Engineer: The target is an anti-sigma factor antagonist from Planctomycetota, or possibly one domain of it. Its site is mostly helical, with a few loop residues, and our binder is a nanobody.

Target sequence: MQKRRVKMAGLKIRMKKLGDGAVLLVVSGYLDAHTFEEMEKVMERLFDANIYKIIVDMSQLSYISSAGAGVFISKVGQATENGGNIVFLRPSEPVMEVFDLLGLTQIFPIVYSEKEALAQFGLAP

Starting nanobody: EVQLVESGGRLVRTGGSLRLSCAASGFTSNIINIGWFRQAPGKEREVVAAIRVSTGKPTHASFVKGRFTISRDNAKNTVYLQMNSLKPEDTAVYYCAAIARLPGSRTGLKLYWGQGTQVTVSS

Predicted starting complex, target first:
């Protein structure tokens, strides 16, 4: 295993503020038992700042485990109780298999364009 | 408050069959999805199969399609995993898991786990 790949392996989260209490999180890499705490900390910081409208762009996410999905399961109640939601943008087919098996497709909005994601919160492109 | 108890794990030979059971109790009306995960030594838990409680619709991971079948007893909160054509790579602890609504919360969810049952497939 290359040392650079070990340092680059894991999760990267980039944030874009969208206004009106909304953010876009662009996630890449692996969201699993080794990386889920980074996502959890980001979500907690957003909630501490009263940001409850969250779009998670998964187009570059290679893998999600049950531990990774568990972050969103544990946080969606707080988001929705505060007038927001967690919206998944462009999950891959492997990620969708995990979501479907966990039943998350009945809980979370899943969309395939940024325009649809913004529309979940009444936001214009 | 949801409790999950697995049974049926044992040693079987390659090519053999085995049926796992998971009995759910507690606030079972709050369960929205229930199924099976497995964890081989040194690996993360991975989803194997699940059933959406409201419809009874099963889903299976692609790596077990054609070999494993999840089913549910409609009268009981019990799910089964029928495992056929077992391979040594199926050796793992198999966990029952459920997603359920938290009592007293309109939108809160929790993922519940059983204790696990060991399945060992010998060559």
């Amino acid at each position: 295993m290359q040392k650079r790949r070990v340092k680059m392996a894991g999760l990267k989260i980039r944030m874009k503020k969208l206004g009106d209490g909304a953010v876009l999180l662009v996630v890449s890499g692996y969201l699993d038992a080794h990386t889920f705490e980074e996502m959890e900390k980001v979500m907690e910081r957003l909630f501490d700042a009263n940001i409850y409208k969250i779009i998670v762009d998964m187009s570059q996410l290679s893998y999600i485990s049950s531990a990774g999905a568990g972050v969103f399961i544990s946080k969606v109640g707080q988001a929705t109780e505060n007038g927001g939601n967690i919206v998944f943008l462009r999950p891959s087919e492997p990620v969708m298999e995990v979501f479907d098996l966990l039943g998350l497709t009945q809980i979370f909005p899943i969309v395939y364009s940024e325009k649809e994601a913004l529309a979940q919160f009444g936001l214009a492109p | 408050e949801v409790q999950l108890v697995e049974s049926g794990g044992r040693l079987v030979r390659t090519g053999g069959s085995l049926r796992l059971s998971c009995a759910a109790s507690g606030f079972t009306s709050n369960i929205i999805n229930i199924g099976w995960f497995r964890q081989a030594p040194g690996k993360e838990r991975e989803v194997v199969a699940a059933i959406r409680v409201s419809t009874g619709k099963p889903t299976h991971a692609s790596f077990v399609k054609g070999r494993f079948t999840i089913s549910r007893d409609n009268a009981k909160n019990t799910v089964y995993l029928q495992m056929n054509s077992l391979k040594p790579e199926d050796t793992a602890v198999y966990y029952c898991a459920a997603i359920a609504r938290l009592p007293g919360s309109r939108t809160g969810l929790k993922l519940y786990w059983g204790q696990g049952t060991q399945v060992t497939v010998s060559s």

How do they meet?

Analyst: Structures and outcomes alike are computed rather than measured, with binding effects judged from the modelled interfaces. Numbering runs sequentially along each chain, with no antibody scheme. The nanobody's framework residues F37, V47 and T59 lie against the target's L101 and L102. Its CDR1 and CDR2 loops meet the target stretch from L101 to I107, while CDR3 reaches target V76, T80 and E81. Each mutant is made from the baseline, the best design so far, and compared with it.

Engineer: What does S105A do in CDR3?

Analyst: The predicted effect is neutral, so the starting design remains the baseline. Serine hydrogen-bonds to the target's E81, whereas alanine has no hydroxyl and makes no lasting contact. That bond apparently contributes little.

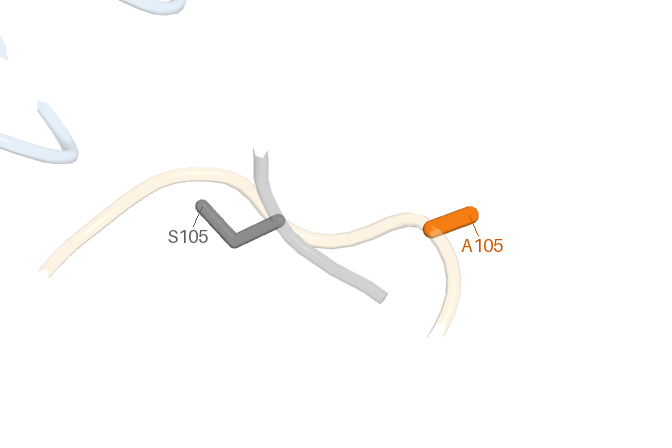
S105A is shown with the old binder laid onto the new pose, the old side chain gray and the new orange; target residues, blue in close-ups, are too distant to be drawn here. Here and below, any dashes link polar atoms that lie close in one sampled model; only those that persist from model to model count as bonds in the text.

Engineer: And L111W, further along that loop?

Analyst: Its predicted effect is positive, and this mutant becomes the baseline. Leucine has no consistent contact with the target, but the larger tryptophan reaches target I73 and L102. Covering those hydrophobic side chains with a broad ring probably explains the gain. Elsewhere, binder V47 meets target L102, binder R52 forms a salt bridge with target D100, and binder S54 bonds to target Q106, although binder T59 leaves target L101.

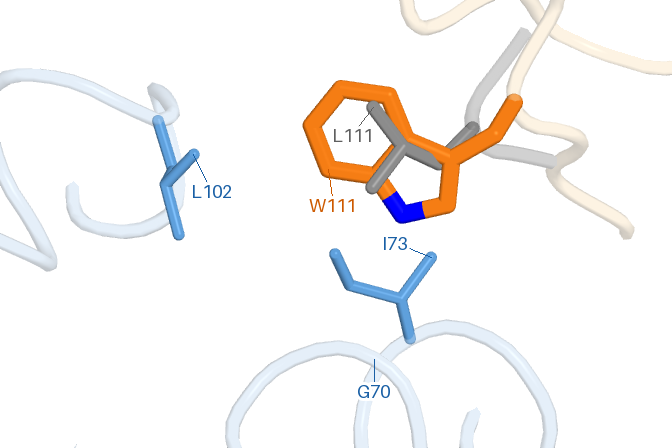
L111W is shown with target residues G70, I73 and L102.

Engineer: What about K110S next door?

Analyst: The prediction is essentially unchanged, and lysine stays. Neither side chain engages the target steadily, which may be why the choice matters little. Binder I99 settles against target I73, while the salt bridge from binder R52 to target D100 disappears.

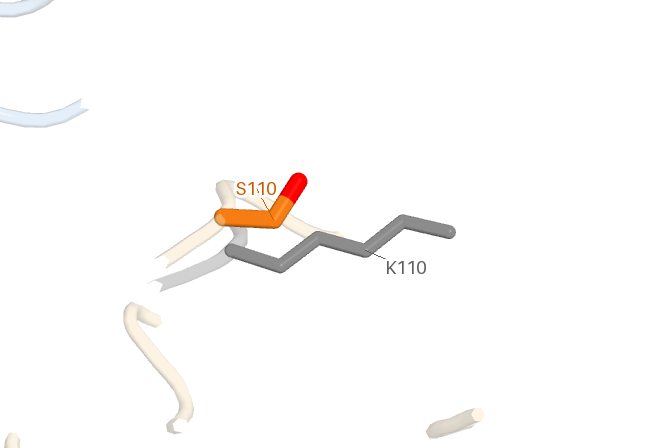
K110S is shown with no target residue near enough to draw.

Engineer: How does W111F compare?

Analyst: It comes out neutral in the prediction, so the baseline keeps tryptophan. Phenylalanine still rests on target I73 but gives up target L102, and binder N33 stops leaning on target G103. A smaller aromatic ring seems sufficient here.

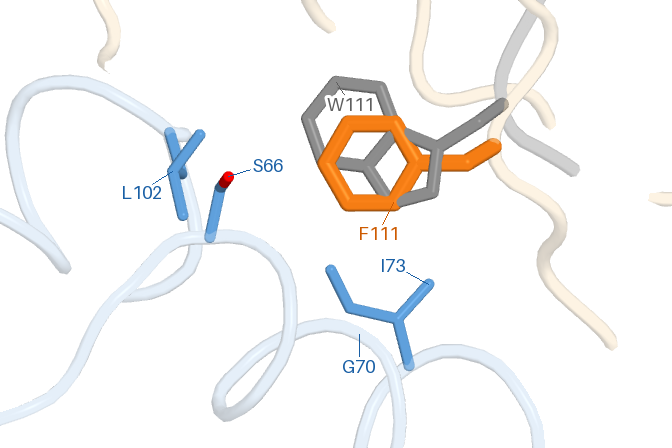
W111F appears beside target S66, G70, I73 and L102.

Engineer: And W111Y?

Analyst: The predicted effect is negative, and tryptophan stays again. Tyrosine lies against target L102 and hydrogen-bonds to its backbone, but loses target I73. Binder N33 trades its contacts with target L102 and G103 for a bond to the D100 backbone. Binder T59 also bonds to target D100, and binder A50 meets target L101, yet these additions don't compensate. Since tryptophan and phenylalanine both reach I73, while leucine and tyrosine don't, I infer that covering it is this position's main contribution.

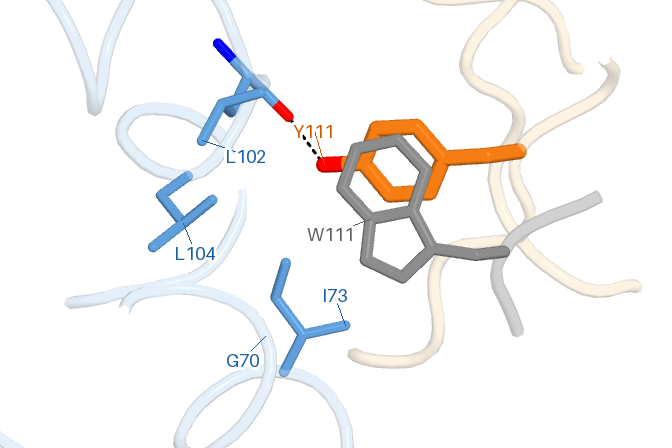
W111Y is drawn with target G70, I73, L102 and L104.

Engineer: What happens with I99W, near the start of CDR3?

Analyst: The predicted effect is strongly negative, so the replacement is dropped. Isoleucine only grazes target I73 and L102, but with tryptophan the complex has no reliable predicted arrangement. The ring may be too bulky for the space, though there are no trustworthy new contacts to confirm that.

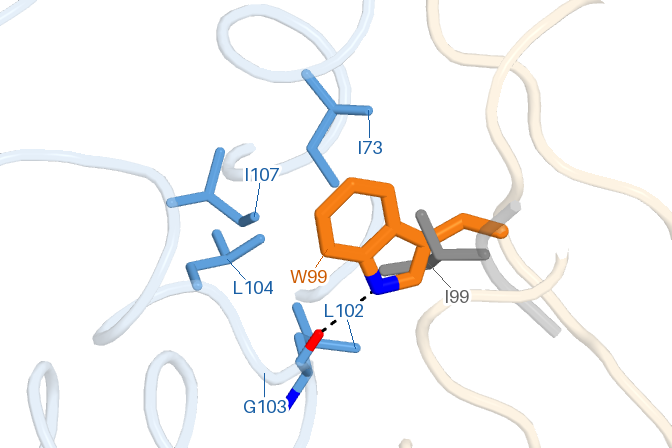
I99W is shown among target I73, L102, G103, L104 and I107.

Engineer: What does T107G do in the same loop?

Analyst: It has a positive predicted effect and joins L111W in the baseline. Threonine rests on target T80 and hydrogen-bonds to target E81 and the G77 backbone. Glycine merely brushes target V76, G77 and T80. However, the backbone of binder R106 now bonds to target T80, binder I99 sits against target I73, and binder I32 meets target Q106. Glycine's small size and flexibility may let the loop settle better against the helix, outweighing the lost bonds.

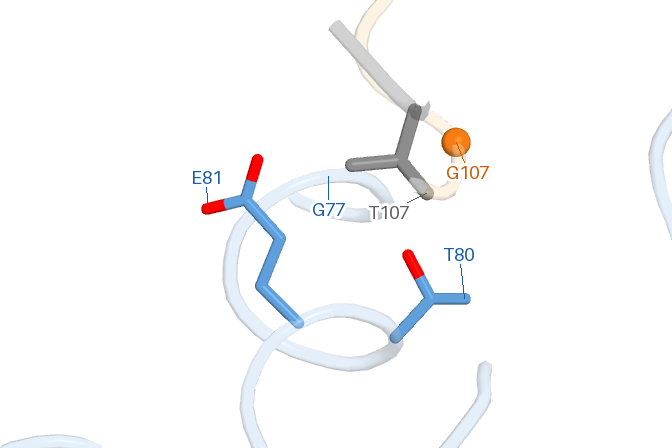
T107G appears with target G77, T80 and E81.

Engineer: And G107M from there?

Analyst: Here the predicted effect is negative, and glycine is retained. Methionine makes fuller contact with target T80, but binder R106 loses its backbone bond to that residue, and binder L109 comes away from target V76. Like threonine, it may hold the surrounding loop in a less favorable position.

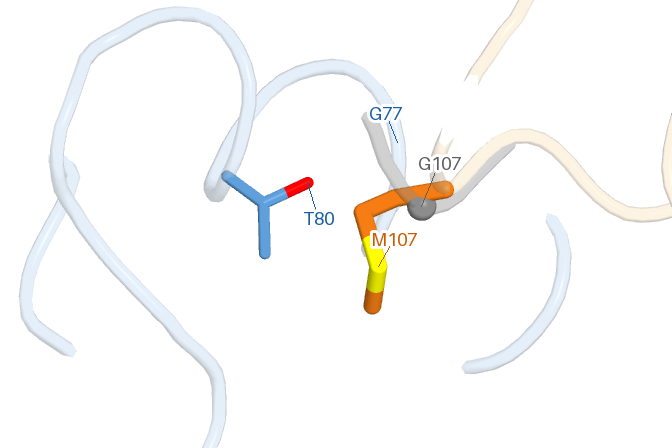
G107M is drawn beside target G77 and T80.

Engineer: Moving to the edge of CDR2, how does T59L fare?

Analyst: The predicted effect is positive, making the baseline L111W+T107G+T59L. Threonine touches target L101 in the preceding baseline, while leucine spans both D100 and L101. A longer nonpolar side chain plausibly covers this part of the helix better. Binder A50 also meets target L101, binder I32 reaches target G103, and binder N33 bonds to the target's D100 backbone. The bond from binder S54 to target Q106 is lost.

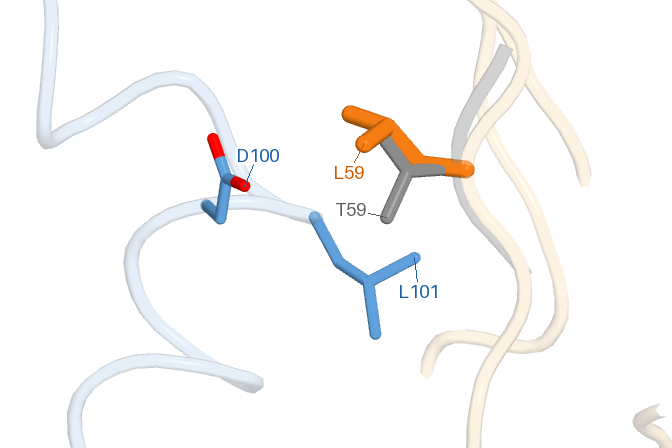
T59L is shown with target D100 and L101.

Engineer: What about R52W, in CDR2?

Analyst: That replacement is negative in the prediction, so arginine stays. Arginine forms a salt bridge with target D100, hydrogen-bonds to its backbone and to T105, and lies against Q106. Tryptophan keeps the backbone bond and touches the same residues, but loses the salt bridge and the T105 bond. Although binder F37 gains target S66, binder I32 loses target G103 and Q106, and binder N33 loses its bond to target D100. The rigid ring may disturb how neighboring CDR1 sits.

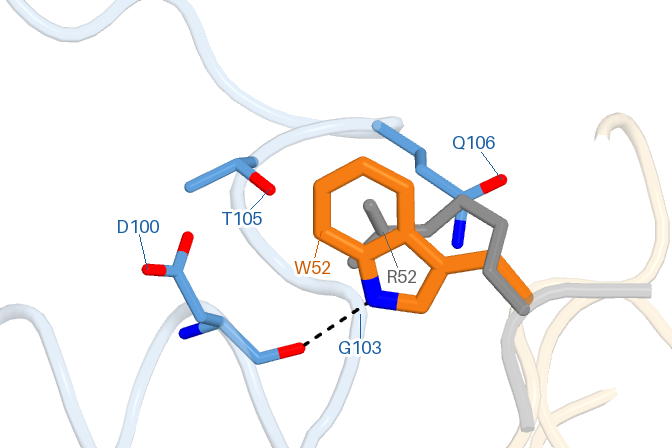
R52W appears with target D100, G103, T105 and Q106.

Engineer: What does I32N do in CDR1?

Analyst: Its predicted effect is negative, and the baseline stands. Isoleucine covers target G103, Q106 and I107, whereas asparagine retains only I107. A polar amide seems a poor substitute for that nonpolar packing, even with binder S54 regaining its bond to target Q106.

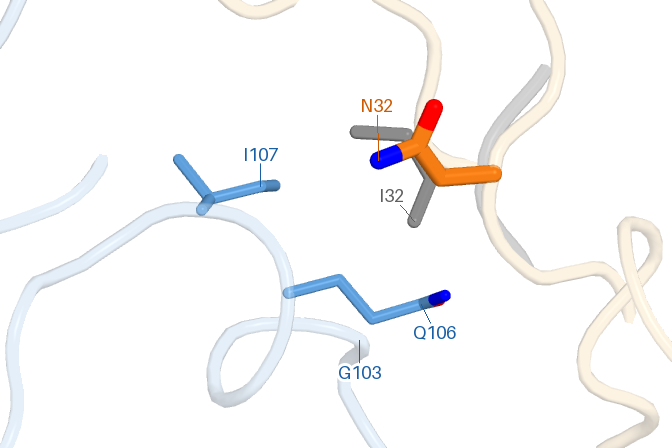
I32N is drawn with target G103, Q106 and I107.

Engineer: Back in CDR3, what about I99K?

Analyst: A large negative effect is predicted, and isoleucine stays. It rests against target I73 in the baseline, while the lysine mutant yields no dependable binding geometry. Burying a charge among hydrophobic residues is generally costly, which is a possible explanation here.

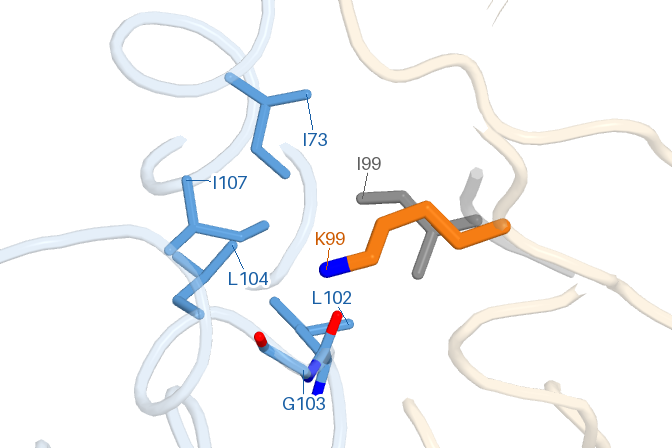
I99K is laid onto the earlier design's pose, with target I73, L102, G103, L104 and I107.

Engineer: How does I32V do?

Analyst: The predicted effect is neutral, so it isn't carried forward. Valine covers target G103, Q106 and I107 just as isoleucine does. Binder N33 gains a bond to target Q106, and binder R52 loses its bond to target T105. Taken with asparagine, this suggests that nonpolar character matters more than exact length at position 32.

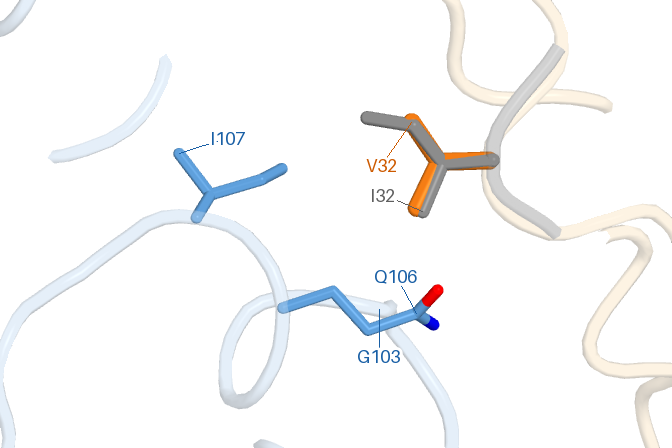
I32V is shown beside target G103, Q106 and I107.

Engineer: And the same exchange in CDR3, I99V?

Analyst: The predicted effect is strongly negative, leaving the baseline as it is. Valine loses target I73 and only skims L102. Binder R101 gains contact with target I107, but binder N33 leaves target G103, and binder S105 and R106 lose their respective bonds to target E81 and T80. That is a wide disturbance for removing one carbon, so isoleucine may help position the whole loop. An exchange tolerated at one position can be costly at another.

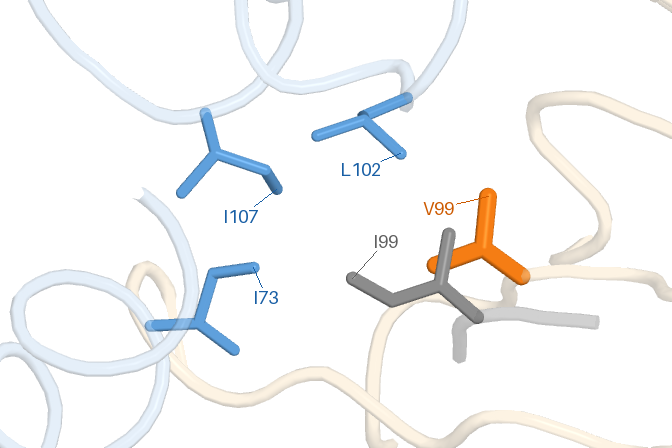
I99V appears with target I73, L102 and I107.

Engineer: What does I99W do on the present baseline?

Analyst: Once more the predicted effect is strongly negative, and the mutant is set aside. Isoleucine's contact with target I73 gives way to a complex too uncertain to interpret. The replacements adopted since the earlier attempt apparently do nothing to accommodate tryptophan.

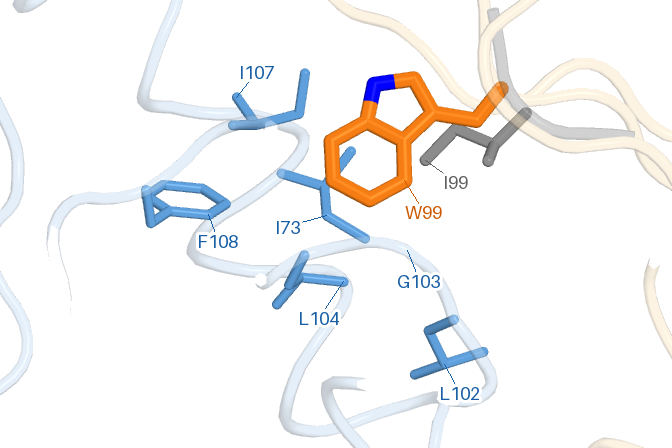
I99W is drawn among target I73, L102, G103, L104, I107 and F108.

Engineer: What about S105Y?

Analyst: No appreciable effect is predicted, and serine stays. Tyrosine finds no stable partner, so the bond to target E81 goes, as does the backbone bond from binder R106 to target T80. As with alanine, the E81 bond looks dispensable. The result also cautions against explaining glycine's benefit at binder position 107 by the R106 bond alone.

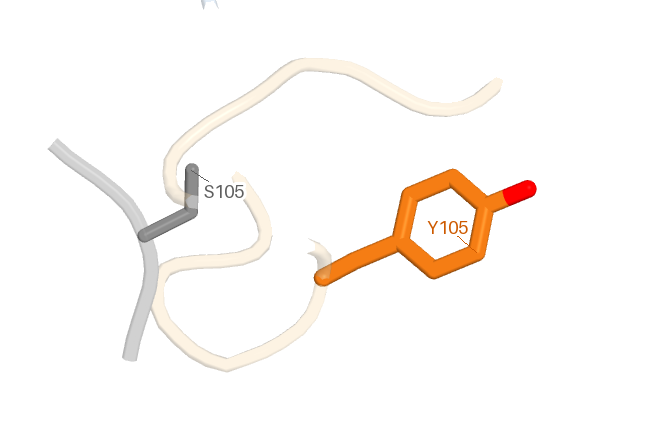
S105Y is shown with the old binder laid onto the new pose and no target residue close enough to draw.

Engineer: How does the charge reversal R52E fare?

Analyst: It is neutral in the prediction, and the baseline keeps arginine. Glutamate gives up the interactions with target D100 and T105, but stays against Q106 and hydrogen-bonds to it. Binder N33 and S54 also gain bonds to target Q106, and this alternative network may compensate. The salt bridge therefore seems optional, and its loss alone is unlikely to explain the tryptophan result.

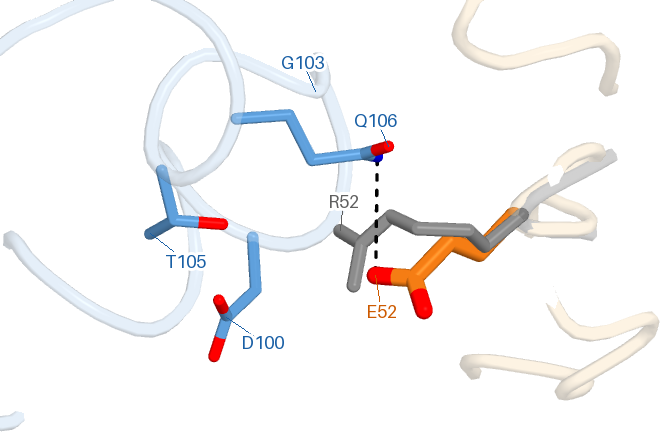
R52E appears beside target D100, G103, T105 and Q106.

Engineer: And L59V?

Analyst: The predicted effect is negative, so leucine stays. Valine still touches target D100 and L101, so its own partners don't explain the difference. However, binder A50 loses target L101, binder I32 loses target G103, and binder N33 loses its bond to the target's D100 backbone. Those same contacts appear with T59L, suggesting that leucine's reach supports a fit that the shorter, beta-branched valine and threonine don't.

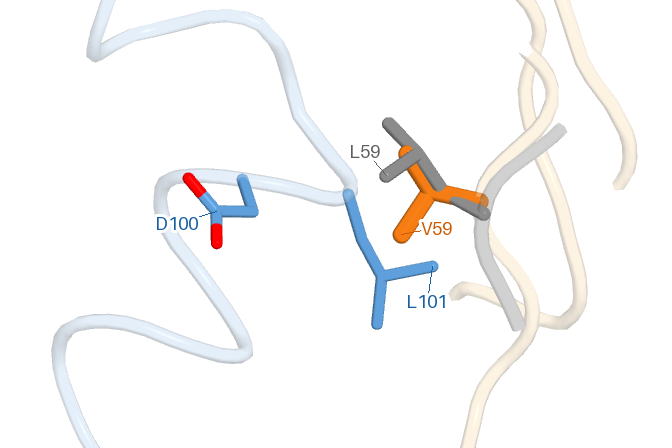
L59V is shown with target D100 and L101.

Engineer: Which design is best overall?

Analyst: The one carrying T59L+T107G+L111W. Relative to the start, the predicted effect is strongly positive, and its interface is modelled with confidence.

Final nanobody: EVQLVESGGRLVRTGGSLRLSCAASGFTSNIINIGWFRQAPGKEREVVAAIRVSTGKPLHASFVKGRFTISRDNAKNTVYLQMNSLKPEDTAVYYCAAIARLPGSRGGLKWYWGQGTQVTVSS

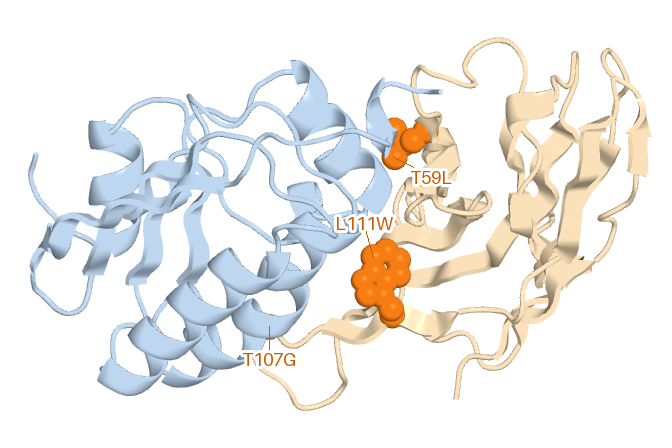
The whole final complex is shown with the target pale blue, the binder pale orange and the side chains that differ from the start as orange spheres.

Engineer: So what does this target want from a binder?

Analyst: The predictions favor nonpolar cover over the target's I73, L101, L102 and I107. On the binder, that means tryptophan or phenylalanine at 111, leucine at 59, and isoleucine or valine at 32. Position 99 is the least forgiving of those tried and favors isoleucine. Binder F37, V47, A50 and L109 add to that cover, and N33 bonds to the target's backbone, though no mutant tests them.

Near target T80, the predictions favor glycine at binder position 107. Binder position 52 accepts a flexible polar side chain, either arginine or glutamate, while 105 and 110 tolerate the replacements tried.

They disfavor tryptophan, lysine or valine at binder position 99, tyrosine at 111, asparagine at 32, tryptophan at 52, threonine or methionine at 107, and short branched side chains at 59. Overall, well-fitted hydrophobic packing appears to matter more for predicted binding than any particular hydrogen bond or salt bridge probed here.